The target is the putative HNH nuclease YajD from Bacillales, possibly a single domain of it.

Target sequence: MNFYKLKIWKNKRVKVLKRDSYECQECKRYGRNRTATTVHHCNPLETHPQWRLESWNLLSLCTTCHDKMHDRNNNVLTTLGEYWRERVTKVSPLPRNISTKQQRTEEEDLFQ

Starting nanobody, numbered sequentially along the chain: EVQLVESGGGLVQAGGSLRLSCVASGINIEDHGMAWYRQPPGNERDWVATIADDDTTYADSVKGRFTVSRDNAKNTLYLQMNSLEPEDTATYYCWDYEDEIWGQGTLVTVSS

Every structure and binding outcome here is a prediction, and none has been measured.

Problem. What happens when the binder's CDR1 takes E30D and H32S together?

Solution. The pair is predicted to diminish binding greatly, and the starting design remains the incumbent. Both original residues only graze target I8, yet the variant cannot be placed reliably. Such light contacts do not explain the loss, though a change in loop shape might.

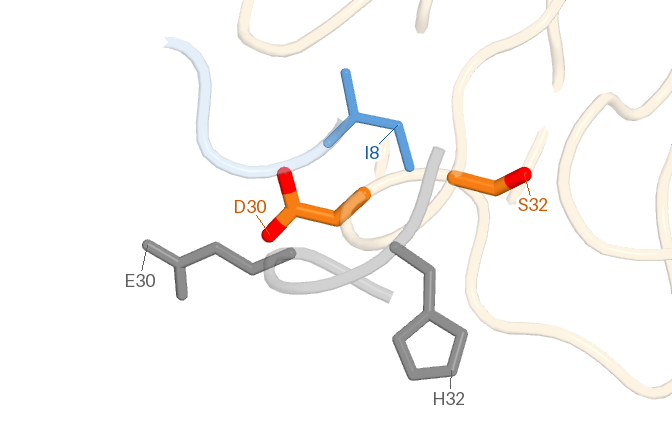
E30D and H32S near target I8, with old side chains gray, new ones orange and target residues blue. These views use one predicted model apiece and draw its polar contacts as dashes; the discussion ignores those that don't recur across predictions.

Problem. How does D53L, in CDR2, affect binding?

Solution. It is predicted to diminish binding sharply. Binder D53 rests against target L6, K7 and I8 and hydrogen-bonds to the backbone of the last two, where a helix begins. A carboxylate suits the exposed NH groups at a helix start. Leucine cannot accept those bonds, which probably explains why no dependable complex emerges.

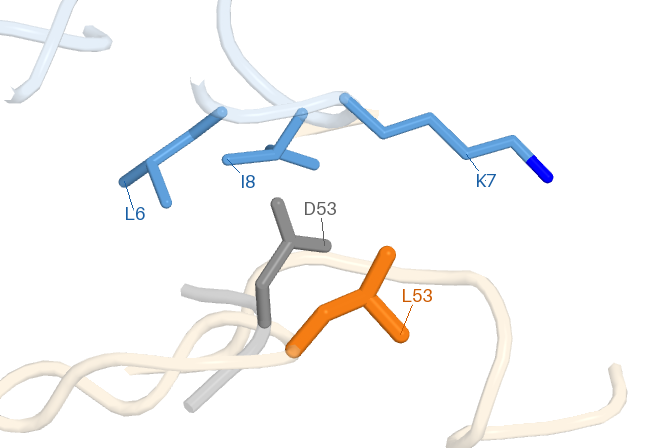
D53L beside target L6, K7 and I8.

Problem. What comes of combining N28T in CDR1 with T57S in CDR2?

Solution. Predicted binding is essentially unchanged, so the incumbent stays. Binder position 28 has no lasting target contact with either residue. At 57, threonine lies against target R52, whereas serine hydrogen-bonds to it, apparently an even trade.

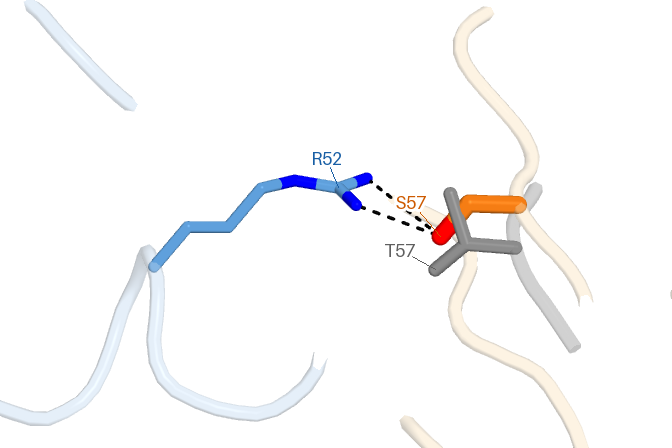
T57S beside target R52.

Problem. What is the effect of G33I in CDR1?

Solution. This swap is predicted to diminish binding severely. Binder G33 just brushes target I8 and L53, and with isoleucine the binding position becomes uncertain. Hydrophobic neighbours might seem to invite a greasy side chain, but there may be no room for one, or the loop may need glycine's flexibility.

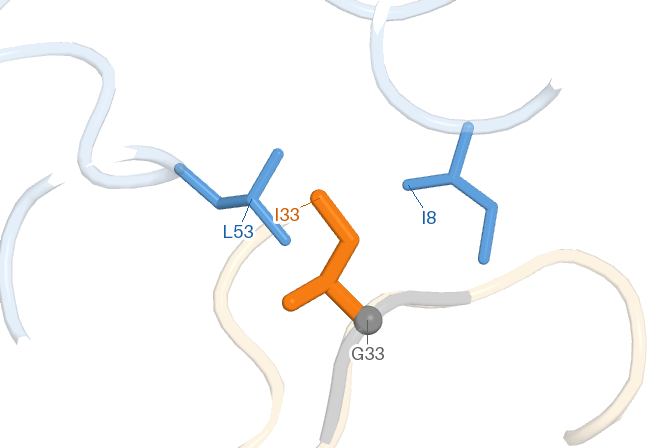
G33I, overlaid on the incumbent's pose, near target I8 and L53.

Problem. How does a variant with D53N in CDR2 and Y97H in CDR3 compare?

Solution. It is predicted to diminish binding. Binder N53 keeps the backbone bonds to target K7 and I8, but of the three residues that aspartate lay against, it retains only I8. Binder H97 still sits against target L53 and E54 and gains a hydrogen bond to E54. It loses tyrosine's bond to the target Q50 backbone, and the bond from its own backbone to target K12. Either swap could account for the decline.

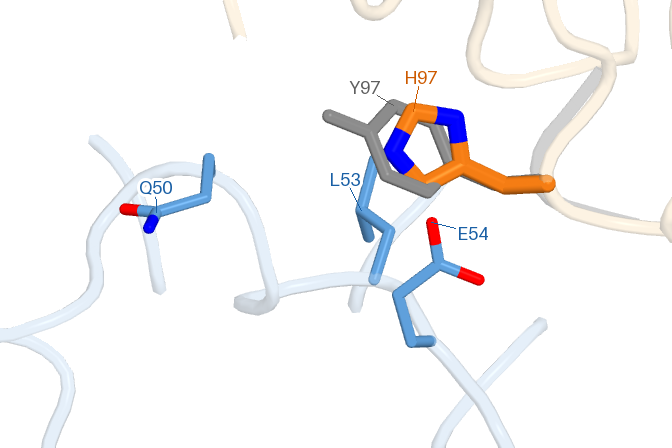
Y97H among target Q50, L53 and E54.

Problem. What follows from D53K in CDR2 together with E100S in CDR3?

Solution. Together they are predicted to diminish binding heavily, leaving no credible docked structure. Binder E100 lies near the like-charged target E54, so serine might be expected to relieve repulsion. Lysine at 53, however, replaces a hydrogen-bond acceptor with a positive donor near target K7. That is the likelier cause, though it is not isolated here.

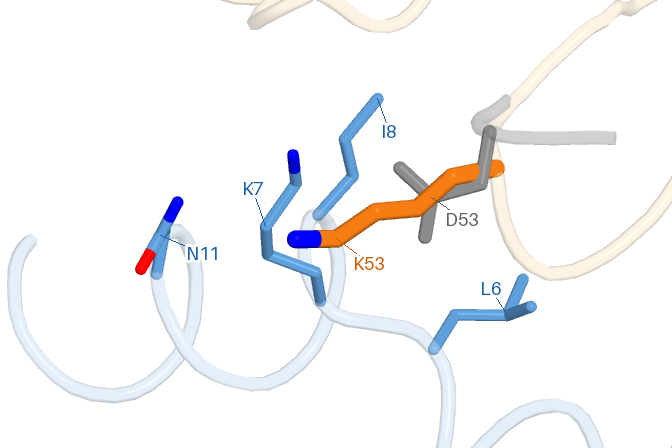
D53K, overlaid on the incumbent's pose, with target L6, K7, I8 and N11.

Problem. What does Y97R do in CDR3?

Solution. The swap is predicted to diminish binding drastically, and the complex is no longer well defined. Arginine could in principle pair with target E54. But tyrosine lays a flat ring against target L53 and E54 while bonding to the Q50 backbone, a fit that a flexible, charged chain probably cannot reproduce.

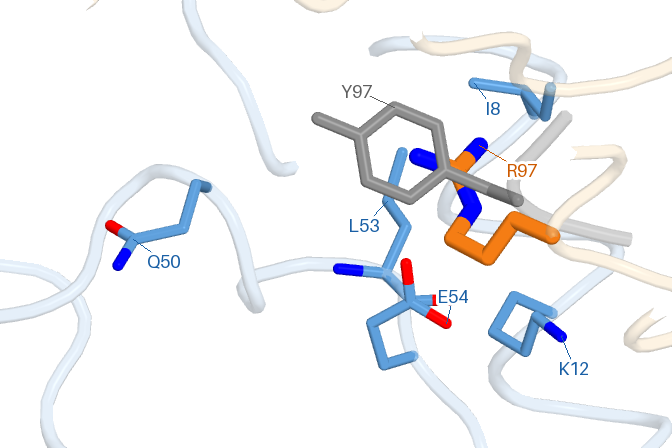
Y97R with target I8, K12, Q50, L53 and E54.

Problem. How do the CDR3 swaps W95Y and Y97A fare together?

Solution. This variant is predicted to diminish binding by a wide margin, with no trustworthy placement. Binder W95 both contacts and hydrogen-bonds to target E54, and tyrosine would offer a smaller ring with its donor in a different place. Alanine at 97 removes the ring that meets target L53 and E54. Their separate costs are unknown.

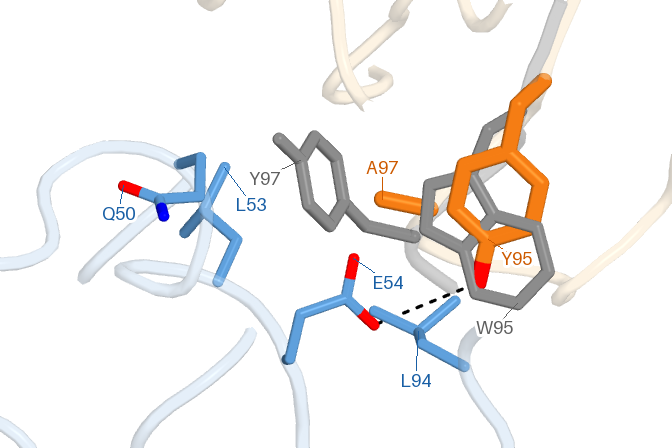
W95Y and Y97A near target Q50, L53, E54 and L94.

Problem. What is the result of T57V in CDR2?

Solution. T57V is predicted to boost binding, and this variant becomes the incumbent. Valine has nearly threonine's shape, with a methyl in place of the hydroxyl. It keeps the contact with target R52 and adds one with P49. The proline ring and the hydrocarbon stem of arginine plausibly favor a compact, nonpolar partner.

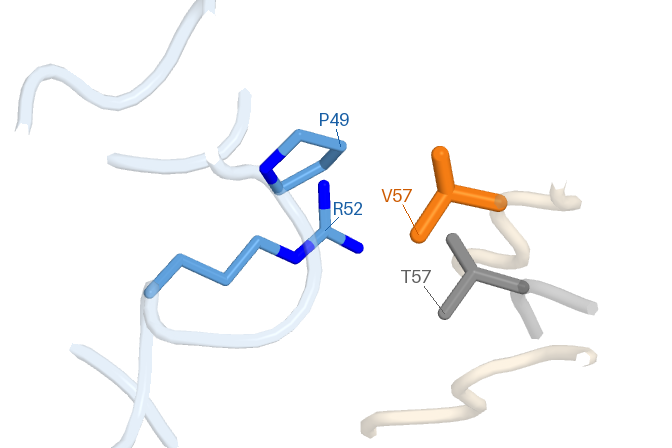
T57V against target P49 and R52.

Problem. With V57 in place, what does D55G do in CDR2?

Solution. It is predicted to diminish binding steeply. Binder D55 leans on target L6 and forms a salt bridge with R52. Glycine has no side chain for either role and may also loosen the loop. The variant finds no convincing binding position.

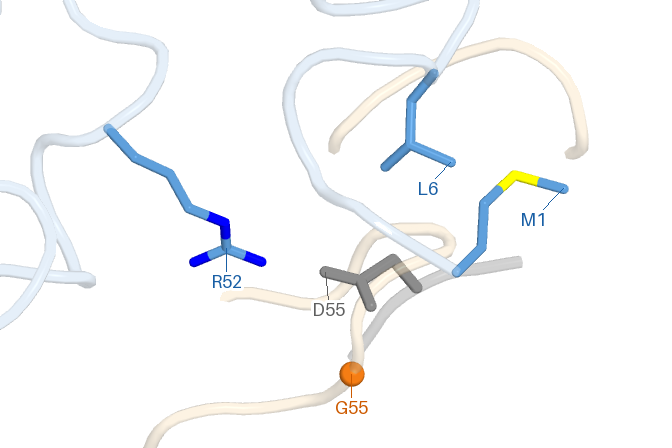
D55G near target M1, L6 and R52.

Problem. What happens when CDR2 takes both D53E and D55N?

Solution. The combination is predicted to boost binding and becomes the incumbent, with V57 retained. Binder E53 preserves aspartate's contacts with target L6, K7 and I8, including the backbone bonds. Binder N55 stays against target L6, exchanges the R52 salt bridge for a hydrogen bond, and adds a bond to the M1 backbone. An amide can both donate and accept, which may help it link these partners. The gain belongs to the pair, but it shows that position 55 need not be charged.

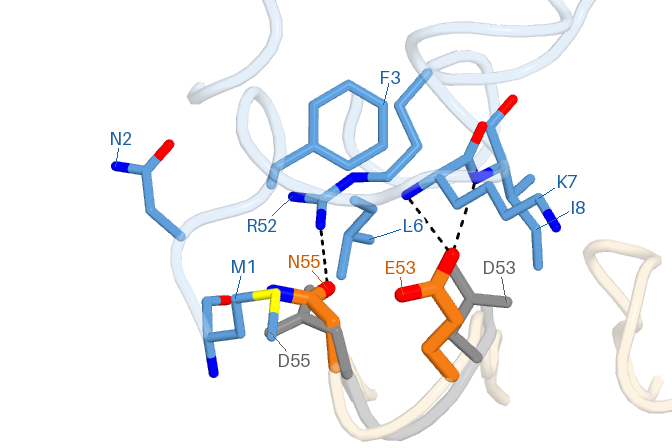
D53E and D55N with target M1, N2, F3, L6, K7, I8 and R52.

Problem. How does the incumbent respond to G33N in CDR1 plus Y97F in CDR3?

Solution. These swaps are predicted to diminish binding greatly, and the docking becomes unreliable. Phenylalanine keeps the ring that meets target L53 and E54 but lacks the hydroxyl that presumably bonds to the Q50 backbone. Asparagine, like isoleucine earlier, adds bulk where glycine skims target I8 and L53. Either change could be enough.

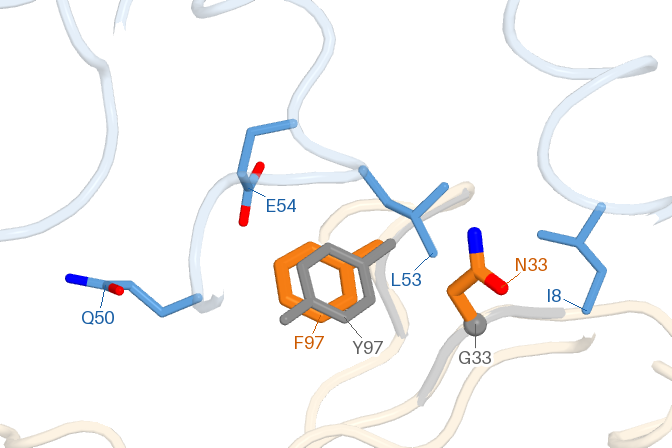
G33N and Y97F, overlaid on the incumbent's pose, with target I8, Q50, L53 and E54.

Problem. What comes of D31Y in CDR1 with T50I in CDR2?

Solution. The variant is predicted to diminish binding substantially. Binder Y31 only grazes target I8, as aspartate did. Binder I50 makes fuller contact with target Q50 than threonine, and binder W102 gains contact with target P95. Meanwhile, binder V57 loses target R52, and binder E98 loses its salt bridge to target K12. Added bulk may improve one spot while unsettling more valuable contacts.

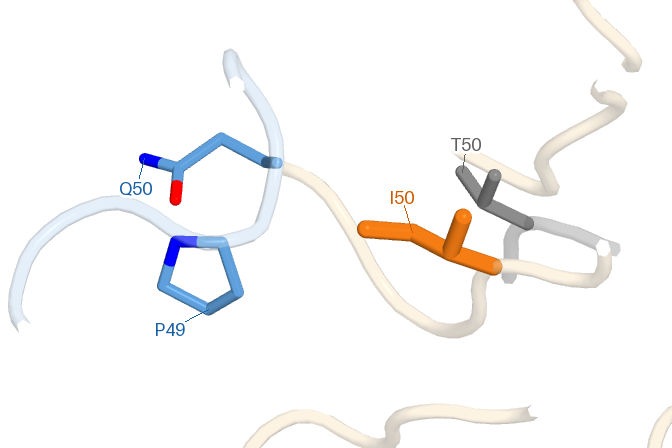
T50I beside target P49 and Q50.

Problem. What is the effect of I29L in CDR1?

Solution. Predicted binding stays about level, and the swap is not kept. Neither residue contacts the target consistently, and exchanging hydrophobic side chains of equal size probably leaves the loop much as it was.

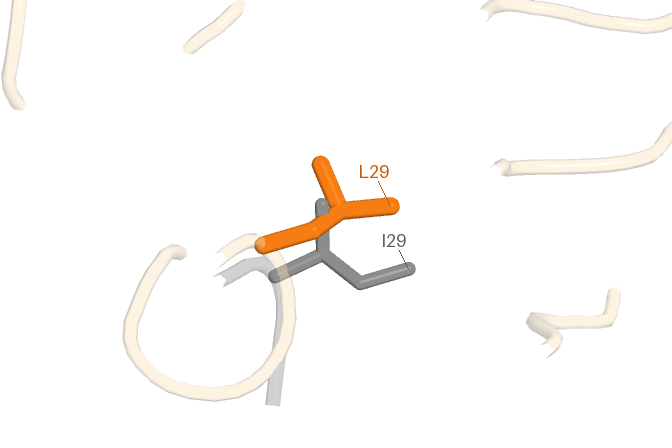
I29L, with no target residue close enough to be drawn.

Problem. How does D31N in CDR1 fare alongside E53L in CDR2?

Solution. The two are predicted to diminish binding severely, with no well-supported complex. Binder D31 has only a glancing contact with target I8, whereas E53 bonds to the backbone of target K7 and I8. Leucine at 53 caused a similar predicted loss on its own, so it is the stronger suspect.

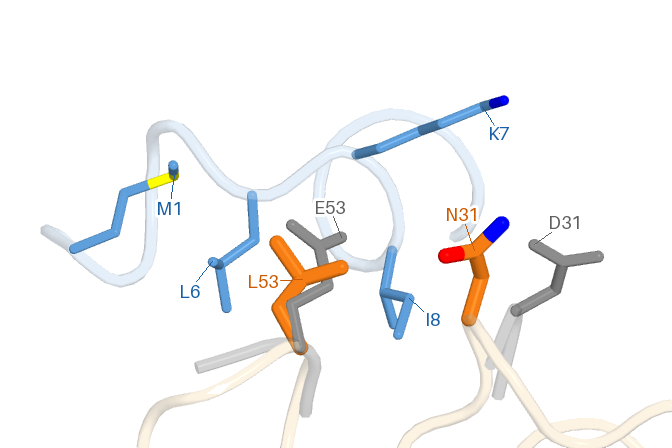
D31N and E53L, overlaid on the incumbent's pose, with target M1, L6, K7 and I8.

Problem. What do E53D and V57L do together in CDR2?

Solution. They are predicted to diminish binding sharply. Binder D53 keeps the backbone bonds and the I8 contact but no longer lies against target L6 and K7. Binder L57 still meets target P49 and R52, yet the whole nanobody shifts. Its R45 and W102 gain contact with target P95, while its W47 leaves target P49 and its N55 loses the bond to target M1. Aspartate served at 53 in earlier designs, so the larger leucine may be pushing the binder aside, though the shorter acid could also suit N55 poorly.

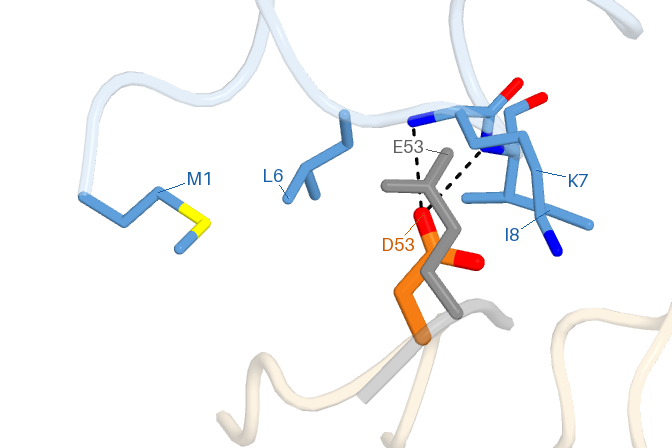
E53D with target M1, L6, K7 and I8.

Problem. What does V57K do in CDR2?

Solution. It is predicted to diminish binding drastically, and the binder's placement becomes doubtful. Valine nestles against target P49 and R52. Lysine brings a long chain and a positive charge next to that arginine, so crowding and repulsion are both plausible causes.

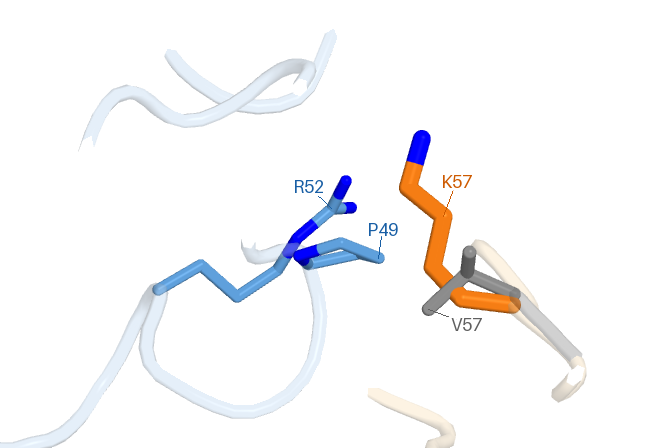
V57K, overlaid on the incumbent's pose, beside target P49 and R52.

The best design overall carries D53E, D55N and T57V, all in CDR2. It is predicted to bind far better than the start, with moderate confidence in the modelled interface.

Final sequence: EVQLVESGGGLVQAGGSLRLSCVASGINIEDHGMAWYRQPPGNERDWVATIAEDNTVYADSVKGRFTVSRDNAKNTLYLQMNSLEPEDTATYYCWDYEDEIWGQGTLVTVSS

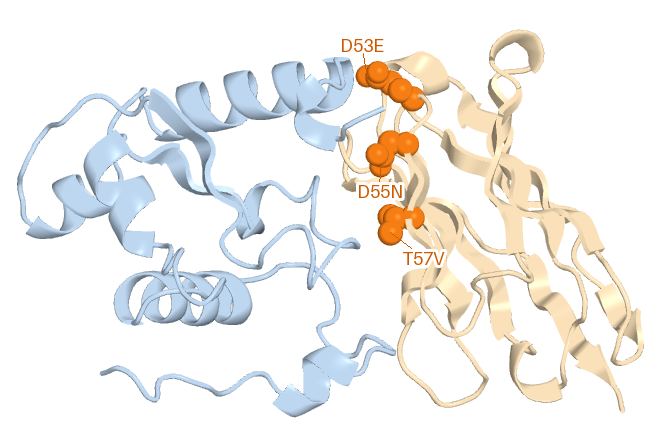
The final complex, with the target pale blue, the binder pale orange and side chains that differ from the start as orange spheres.

For this target, the predictions favor a CDR2 with an acid at 53 to meet the backbone of target K7 and I8, and a polar side chain at 55 to engage target L6 and R52. The best pairing seen is E53 with N55, which also reaches target M1. At binder position 57 they favor compact, nonpolar valine against target P49 and R52.

In CDR3, they favor keeping Y97, with its ring on target L53 and E54 and its bond to the Q50 backbone. Binder W95 bonds to target E54, binder E98 pairs with target K12 and K15, and framework W47 covers target P49 and Q50. These contacts persist in the final model, although no single swap tests these last three binder residues.

The predictions argue against leucine at binder position 53, glycine at 55, lysine at 57, arginine at 97 and isoleucine in place of G33. Lysine at 53 and extra bulk at 50 or 57 also look unfavorable, though the evidence for lysine at 53, isoleucine at 50 and leucine at 57 comes only from paired swaps. Conservative changes at 28 and 29 appear neutral, while the CDR1 residues that lightly touch the target are best left alone.